# Side-chain replacements in an antibody Fv against an SRPBCC family protein

The starting design is an antibody Fv modelled against an SRPBCC family protein from a Chloroflexota bacterium, lying across the target's strands and reaching nearby loops and helices. Structures and outcomes alike come from computer prediction, not from an assay.

Target, possibly one domain of the protein: MPLIERHIRIEAPIRQVWAVLADVPGQPRWMRDLVRVRLVGDGPLGVGSRAIGDVEMFGFSQSDPIEVIAFEPPYRYAIEHLGAFRGSGEFRLRSVDGEHATHIWWREELRPTAEAVPFAGGLFGLPGLGPLLERLAGLALRWIDPLFQPIFELVFRADLRRLKRLVETGQT

Starting design: VH: EVQLVQSGAEVKKPGSSVKVSCKASGYTFTNYAIHWVRQAPGQSLEWIGYIFKEPAIADYNQKFKNRATLTVDNPTNTAYMELSSLRSEDTAFYYCVNFDIGPDYWGQGTLVTVSS VL: DIQLTQSPSTLSASVGDRVTITCRASESISYHNNNYLTWFQQKPGKAPKLLMYAYRNLASGVPSRFSGSGSGTEFTLTISSLQPDDFATYYCQQESPRSISFGQGTKVEVK

Backbone model:
Amino acid sequence: MPLIERHIRIEAPIRQVWAVLADVPGQPRWMRDLVRVRLVGDGPLGVGSRAIGDVEMFGFSQSDPIEVIAFEPPYRYAIEHLGAFRGSGEFRLRSVDGEHATHIWWREELRPTAEAVPFAGGLFGLPGLGPLLERLAGLALRWIDPLFQPIFELVFRADLRRLKRLVETGQT
Amino acid sequence: EVQLVQSGAEVKKPGSSVKVSCKASGYTFTNYAIHWVRQAPGQSLEWIGYIFKEPAIADYNQKFKNRATLTVDNPTNTAYMELSSLRSEDTAFYYCVNFDIGPDYWGQGTLVTVSS
Amino acid sequence: DIQLTQSPSTLSASVGDRVTITCRASESISYHNNNYLTWFQQKPGKAPKLLMYAYRNLASGVPSRFSGSGSGTEFTLTISSLQPDDFATYYCQQESPRSISFGQGTKVEVK
Repeated sequence: MPLIERHIRIEAPIRQVWAVLADVPGQPRWMRDLVRVRLVGDGPLGVGSRAIGDVEMFGFSQSDPIEVIAFEPPYRYAIEHLGAFRGSGEFRLRSVDGEHATHIWWREELRPTAEAVPFAGGLFGLPGLGPLLERLAGLALRWIDPLFQPIFELVFRADLRRLKRLVETGQT
Repeated sequence: EVQLVQSGAEVKKPGSSVKVSCKASGYTFTNYAIHWVRQAPGQSLEWIGYIFKEPAIADYNQKFKNRATLTVDNPTNTAYMELSSLRSEDTAFYYCVNFDIGPDYWGQGTLVTVSS
Repeated sequence: DIQLTQSPSTLSASVGDRVTITCRASESISYHNNNYLTWFQQKPGKAPKLLMYAYRNLASGVPSRFSGSGSGTEFTLTISSLQPDDFATYYCQQESPRSISFGQGTKVEVK
């Protein structure tokens, strides 16, 4: 089961970092593979809010429905993944250096389900195996589950660097 | 190839309800949403809402949120749109649509006629 | 909600003409420098057909005489040399984080 934990220091006050990080529909500005976010309902973002993120990698796409399970400005934002990948994701922010900088802790649990199998075919350069892997989903998950770990590690590290650049310079 | 096949035309009285089905084949919908769109004869398109199949997550155009109910039946790969408290202005073709990043897929449409 | 207004509502043209259809949004639909605007073509008695997505990308099988441009609140669909198969009604559509809406349509008809 992929479990990713990353830390980064951003040279900006916590509320400035929070304003970018917790703008859920704006997350495509720094999450490279997130194409768009749709919000469910019309209320303000908070615990129980749902959204659907559309992810695209290597010409393959997957929707990632999520539910907000913690929303504590400017310190904590957490979600549950409800779709092809299951688990939770969490950001915790802390002021450092007398409020001149912010430390971010990011943890993601992303357990693939059978619905992730066609997406994995595109990610691992095996586009002809998608239909076969769908038929053999239970067996396919055992072989491809550990392969997601290095992919997600690379993606999330790059995303945090883009977030840092976006907050510190206004550019990605 | 993905195909969306809808139920047949319906004639309904004002105040009743209609339930239109949309069966998908050639593709699983657990990873994507099914949208519902209607078009009155000679008029523009109007978005009703969508349902994401698994987990079942529905969202609606504000105009319809008190009258429309979107559901799915996973074993049969079928989505449903139910519209209640029908009025004559609800007479339209109702489409199910998969709006994907790639090609989109439209059902053939279901004519719902509301008359007394 | 974001309202889309198309102009003109009806356009009379001949084969070979250059045709331009405008779609104007009531507020910017640019999000992270992406414009989530889609064009559909609809012929009488048929469901709409995807013509163009992300304001400028042709759908599979759509001829290169179709092109799209725009940003923010104003988008255009252009047919460089109208063909007999192009007489139809065209709709724009936007997708924002909270809503989907359609333009009222532009009918392109024989002059």

Numbering runs sequentially along each chain. Heavy-chain CDR-H2 covers target Val40, Ile52, Ser63, Pro65 and Leu82, while CDR-H1 reaches Ser63 and Glu115. Light-chain CDR-L1 meets target Pro25, Arg29, Val35 and Arg36, and CDR-L3 forms a salt bridge with Arg36 and follows the stretch from Leu39 to Gly43. Each candidate is built on, and compared with, the best design so far, called the working design.

## 1. Heavy-chain Phe52→Trp

This CDR-H2 phenylalanine rests against target Ile52, Ser63 and Pro65. The tryptophan candidate ranks far worse, with no reliable binding pose. The larger indole may not fit where the phenyl ring does.

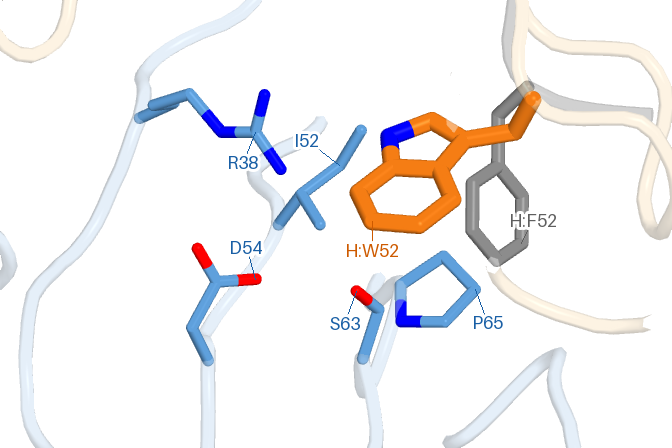
Heavy-chain Phe52→Trp overlaid on the working design's pose near target Ile52, Ser63 and Pro65, with the old side chain gray, the new one orange and target residues blue. The close-ups each come from a single predicted structure, whose polar contacts are dashed; some don't hold up in repeat predictions, and the text doesn't count them.

## 2. Heavy-chain Asp59→Ser

Asp59, also in CDR-H2, touches target Val40 and hydrogen-bonds to the backbone of Gly41. Serine scores below it, so aspartate stays. The Val40 contact survives but the hydrogen bond does not, probably because serine is too short to reach.

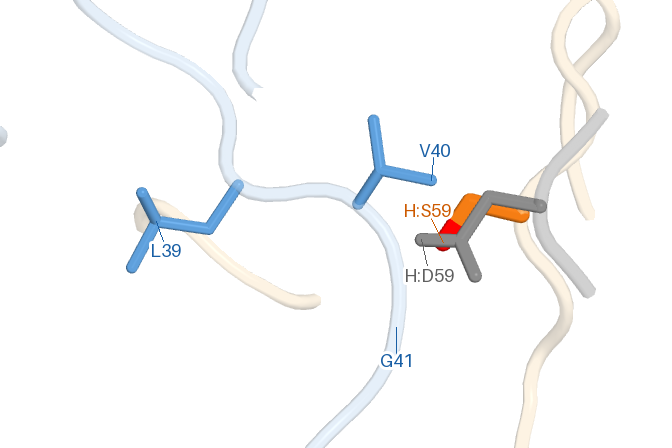
Heavy-chain Asp59→Ser beside target Leu39, Val40 and Gly41.

## 3. Heavy-chain Pro55→Met

Pro55 in CDR-H2 sits against target Leu82. Methionine is predicted to be strongly deleterious, leaving the docking uncertain. It could offer a similar hydrophobic contact, but lacks the ring that restrains the backbone and may shape this loop.

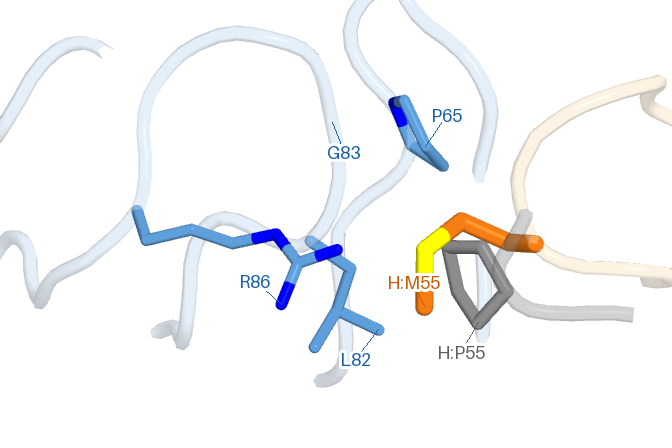
Heavy-chain Pro55→Met near target Pro65, Leu82 and Arg86.

## 4. Heavy-chain Ala33→Val

Ala33 in CDR-H1 only grazes target Arg38. This candidate ranks better and becomes the working design.

Valine packs against target Ile52, which heavy-chain Phe52 no longer touches. Nearby, heavy-chain Asn31 forms a backbone-to-backbone hydrogen bond with target Ser63, and heavy-chain Tyr32 settles against target Ser61 and Gln62. The added methyl groups probably fill spare room and help seat CDR-H1 along the strand.

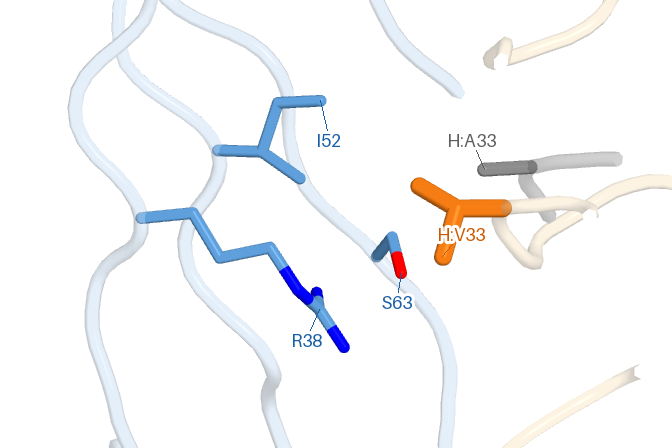
Heavy-chain Ala33→Val with target Arg38, Ile52 and Ser63.

## 5. Heavy-chain Tyr27→Phe

In the working design, this CDR-H1 tyrosine leans on target Pro131 and Glu134. Phenylalanine scores far below it, and the complex cannot be placed with confidence. Only a hydroxyl is removed, and no hydrogen bond from it to the target is modelled, so the contacts do not explain the loss.

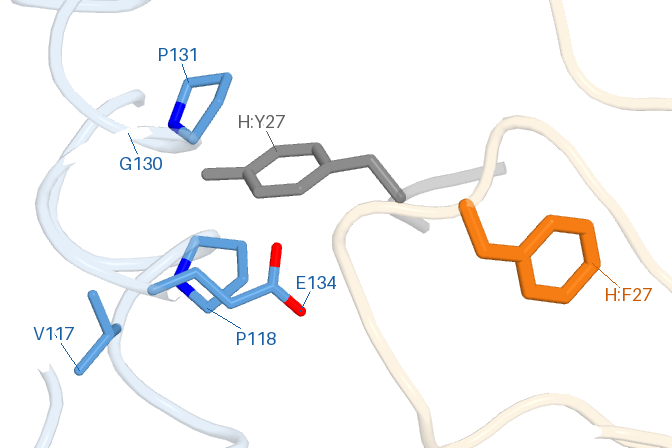
Heavy-chain Tyr27→Phe overlaid on the working design's pose near target Pro118, Pro131 and Glu134.

## 6. Heavy-chain Tyr50→Ile

Tyr50 in CDR-H2 lies against target Arg38 and Ile52. With isoleucine, the Fv is predicted to bind much more weakly and has no dependable pose. A flat aromatic ring suits both an arginine and an aliphatic neighbour, and a shorter, branched side chain probably cannot cover the two.

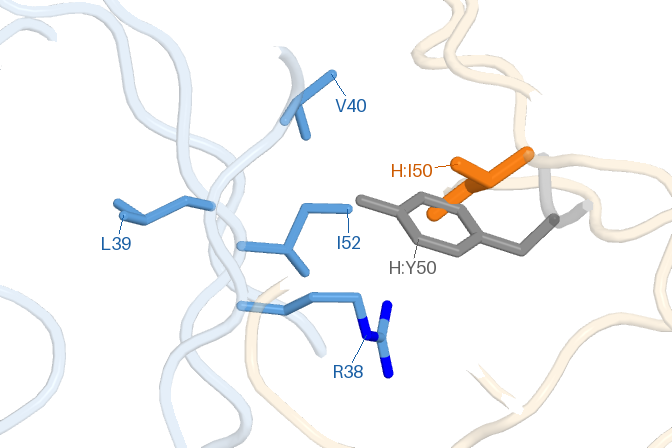
Heavy-chain Tyr50→Ile beside target Arg38, Val40 and Ile52.

## 7. Light-chain Arg98→Phe

This CDR-L3 arginine packs against target Leu39 and Asp42 and hydrogen-bonds to the backbone of Gly41 and Gly43. The replacement ranks far worse, with the binding mode unresolved. Phenylalanine has no side-chain donors for the target loop's carbonyls, which is a likely cause.

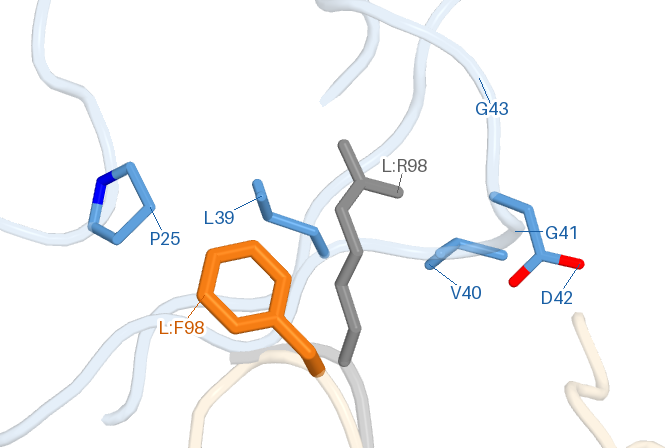
Light-chain Arg98→Phe overlaid on the working design's pose along target Leu39 to Gly43.

## 8. Light-chain Arg98→Met

Methionine puts a flexible, unbranched side chain where arginine meets target Leu39 and the Gly41 to Gly43 loop. It too scores far below the working design and yields no trustworthy pose. Since neither hydrophobic shape substitutes, arginine's hydrogen bonds, and perhaps its charge near target Asp42, appear to matter. Arginine stays.

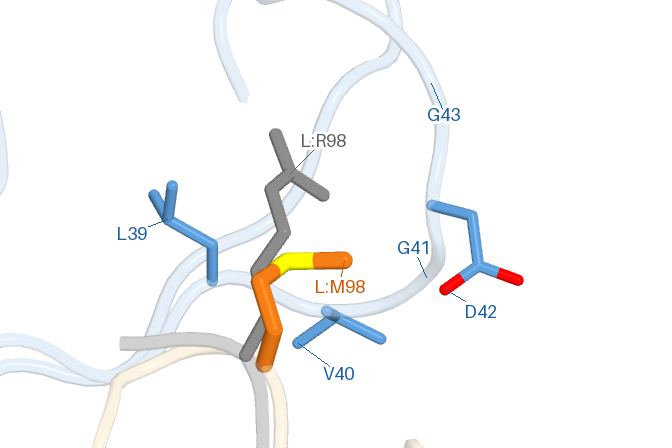
Light-chain Arg98→Met overlaid on the working design's pose near target Leu39, Gly41, Asp42 and Gly43.

## 9. Heavy-chain Pro55→Val

Here the proline touching target Leu82 gives way to a hydrophobic residue of similar size. Valine is predicted to be strongly deleterious, and no convincing pose emerges. Taken with methionine, this suggests that proline's backbone geometry matters more than simply having something greasy against the leucine.

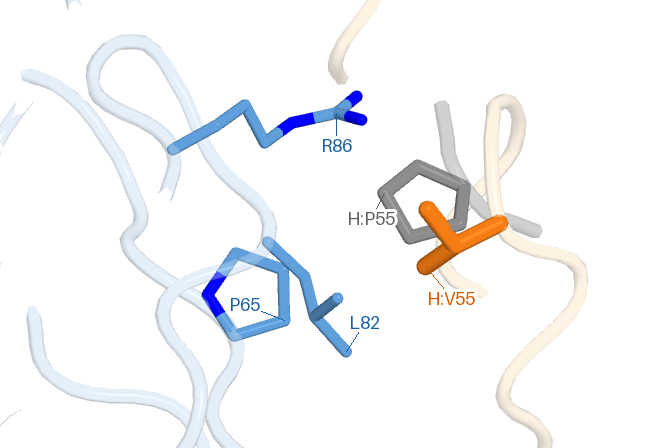
Heavy-chain Pro55→Val near target Pro65, Leu82 and Arg86.

## 10. Heavy-chain Tyr27→Leu and light-chain Tyr31→Arg

Heavy-chain Tyr27 contacts target Pro131 and Glu134. Light-chain Tyr31, in CDR-L1, now hydrogen-bonds to target Asp23 and rests on Pro25 and Gly26. The pair ranks far worse, without a reliable pose. Arginine might in principle pair with Asp23, but both positions lose an aromatic ring, and either replacement could be responsible.

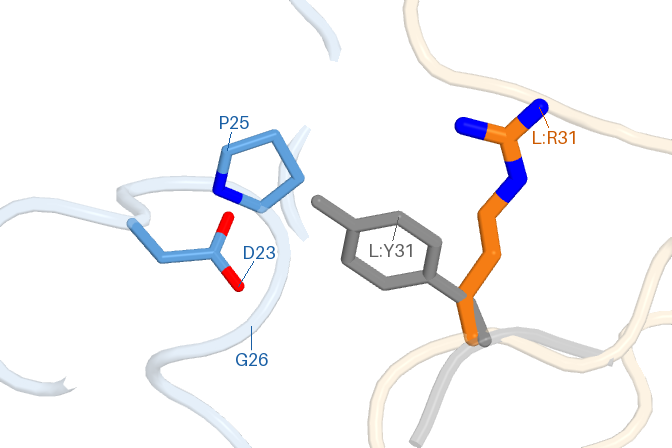
Light-chain Tyr31→Arg overlaid on the working design's pose beside target Asp23, Pro25 and Gly26.

## 11. Light-chain His32→Tyr and Glu95→Ser

His32 in CDR-L1 hydrogen-bonds to target Asp23 and Arg29 and packs against Gly26 and Arg29. Glu95 in CDR-L3 forms salt bridges with target Arg36 and Arg38. This candidate is predicted to bind far more weakly, and its placement is uncertain. Serine gives up the charge that complements the arginines, while tyrosine may be too long for histidine's polar contacts. The two effects cannot be separated.

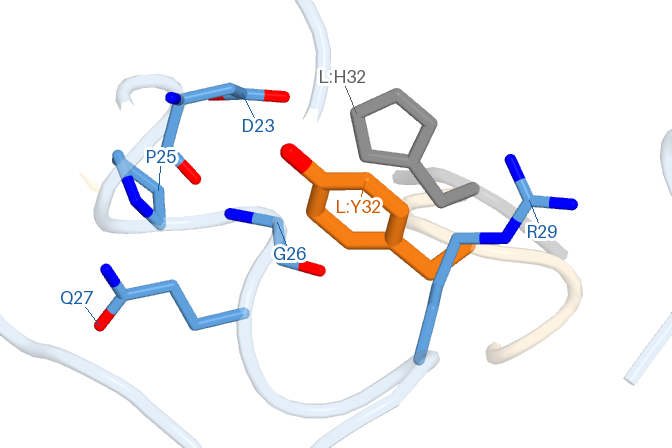
Light-chain His32→Tyr overlaid on the working design's pose near target Asp23, Gly26 and Arg29.

## 12. Light-chain Tyr31→Ile

This time the tyrosine that meets target Asp23, Pro25 and Gly26 changes alone. Isoleucine scores far below it, with no credible docked structure. It offers neither a flat face for the proline nor a hydroxyl for the aspartate, and losing either could account for the result.

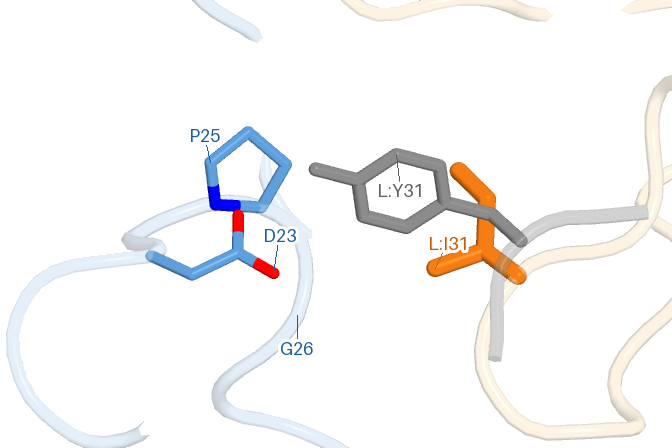
Light-chain Tyr31→Ile overlaid on the working design's pose beside target Asp23, Pro25 and Gly26.

## 13. Heavy-chain Ile101→Glu and light-chain Tyr31→Val

Heavy-chain Ile101 in CDR-H3 touches target Val35, and light-chain Tyr31 still contacts target Asp23, Pro25 and Gly26. Together the replacements are predicted to be strongly deleterious, leaving the pose in doubt, so neither is kept. A carboxylate is a poor partner for a valine. However, the similar Tyr31→Ile replacement causes a large drop by itself, so this says little about Glu101.

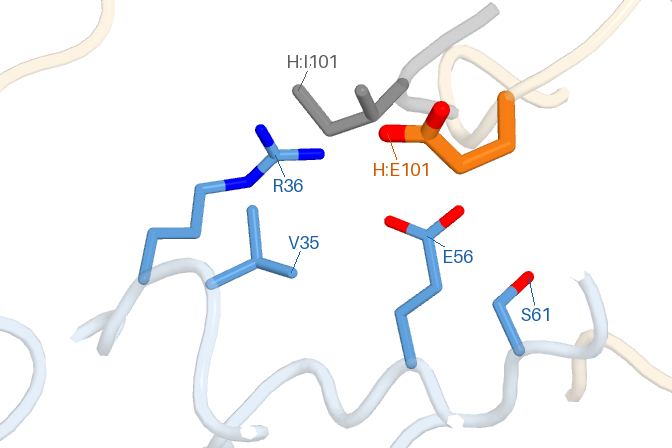
Heavy-chain Ile101→Glu overlaid on the working design's pose near target Val35, Arg36, Glu56 and Ser61.

## 14. Heavy-chain Glu54→Lys

Glu54 in CDR-H2 makes only marginal contact with target Leu82. The lysine candidate is predicted to bind more tightly and takes over as the working design, retaining heavy-chain Val33.

Lysine forms a salt bridge with target Glu115, so the charge reversal probably helps by matching an acidic neighbour. CDR-H3 contacts change too. Heavy-chain Asp100 gains a salt bridge with target Arg38 but comes close to the like-charged target Asp54, and heavy-chain Ile101 loses touch with target Val35.

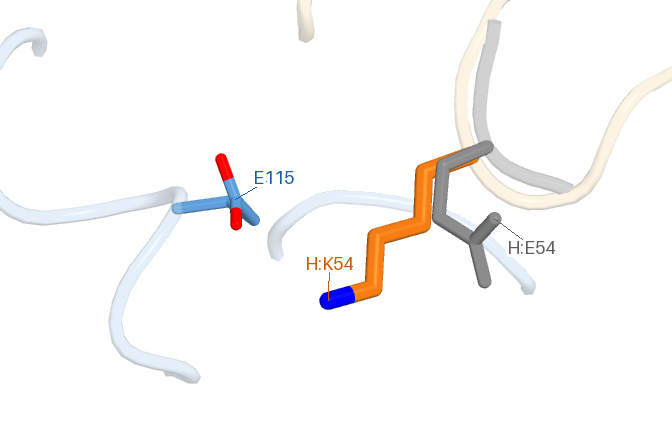
Heavy-chain Glu54→Lys with target Glu115.

## 15. Heavy-chain Asp59→His and Asp100→Gly

Asp59 touches target Val40 and hydrogen-bonds to the Gly41 backbone. Asp100 hydrogen-bonds through its own backbone to target Arg36, while its side chain lies between the attraction of target Arg38 and the repulsion of target Asp54. The combination ranks better, and both replacements are kept.

Unlike serine, histidine preserves the Gly41 hydrogen bond, and it packs against both Val40 and Gly41. Glycine retains the backbone bond to Arg36 while shedding the salt bridge and the repulsion. Elsewhere in the heavy chain, Ile101 regains target Val35, Tyr27 packs against target Pro131, and Tyr32 hydrogen-bonds to target Ser61. Better packing and relief of charge strain are both plausible reasons, but neither replacement is tested alone.

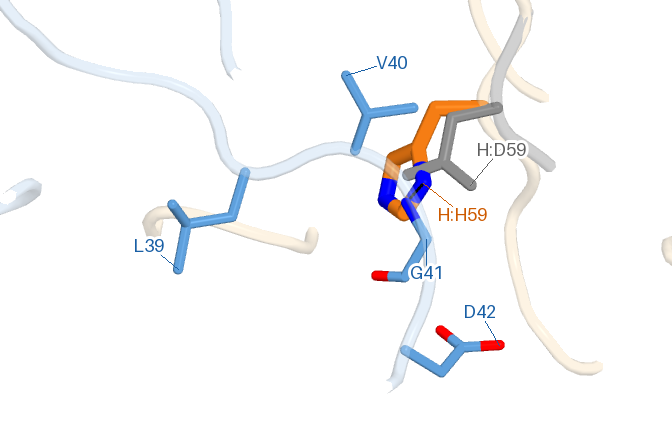
Heavy-chain Asp59→His beside target Val40, Gly41 and Asp42.

## The best design and what this target wants

The best design carries heavy-chain Ala33→Val, Glu54→Lys, Asp59→His and Asp100→Gly, with the light chain unchanged. It ranks far better than the start, and its interface is predicted with confidence.

Final design: VH: EVQLVQSGAEVKKPGSSVKVSCKASGYTFTNYVIHWVRQAPGQSLEWIGYIFKKPAIAHYNQKFKNRATLTVDNPTNTAYMELSSLRSEDTAFYYCVNFGIGPDYWGQGTLVTVSS VL: DIQLTQSPSTLSASVGDRVTITCRASESISYHNNNYLTWFQQKPGKAPKLLMYAYRNLASGVPSRFSGSGSGTEFTLTISSLQPDDFATYYCQQESPRSISFGQGTKVEVK

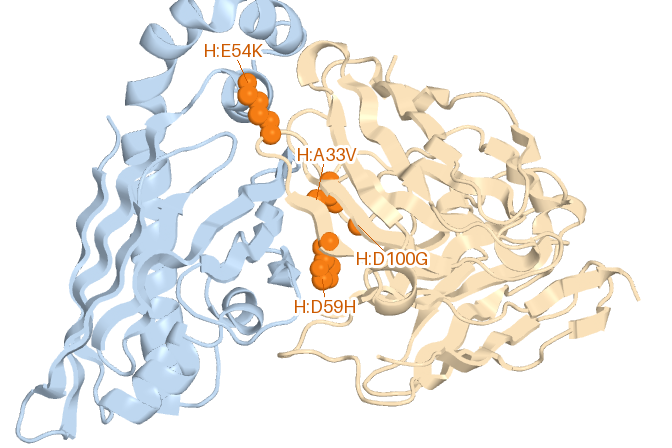
The final complex, with the target pale blue, the binder pale orange and the side chains that differ from the start as orange spheres.

On the heavy chain, the predictions favor aromatic rings of the existing size: Tyr50 over target Arg38 and Ile52, Phe52 over target Ser63 and Pro65, and Tyr27 by target Pro131. They also favor proline at 55 against target Leu82, a positive charge at 54 for target Glu115, and a side chain at 59 that can hydrogen-bond to the target's Gly41 backbone. Valine is preferred to alanine at 33, although its Ile52 contact does not appear in the final model. Glycine at 100, supported only alongside His59, accompanies a CDR-H3 whose Ile101 packs against target Val35, Asp54, Val55 and Ser61.

On the light chain, they favor Tyr31 against target Pro25 and Arg98 donating hydrogen bonds to the target's Gly41 to Gly43 loop. His32 by target Arg29 and the acidic Glu95 by target Arg36 and Arg38 are worth preserving, though they are only tested together.

The predictions argue against enlarging heavy-chain Phe52, shortening heavy-chain Asp59 to serine, removing the hydroxyl of heavy-chain Tyr27, or trading the interface tyrosines, heavy-chain Pro55 or light-chain Arg98 for generic hydrophobic residues. The clearest gains come where a side chain hardly reaches the target and a replacement gives it a suitable partner.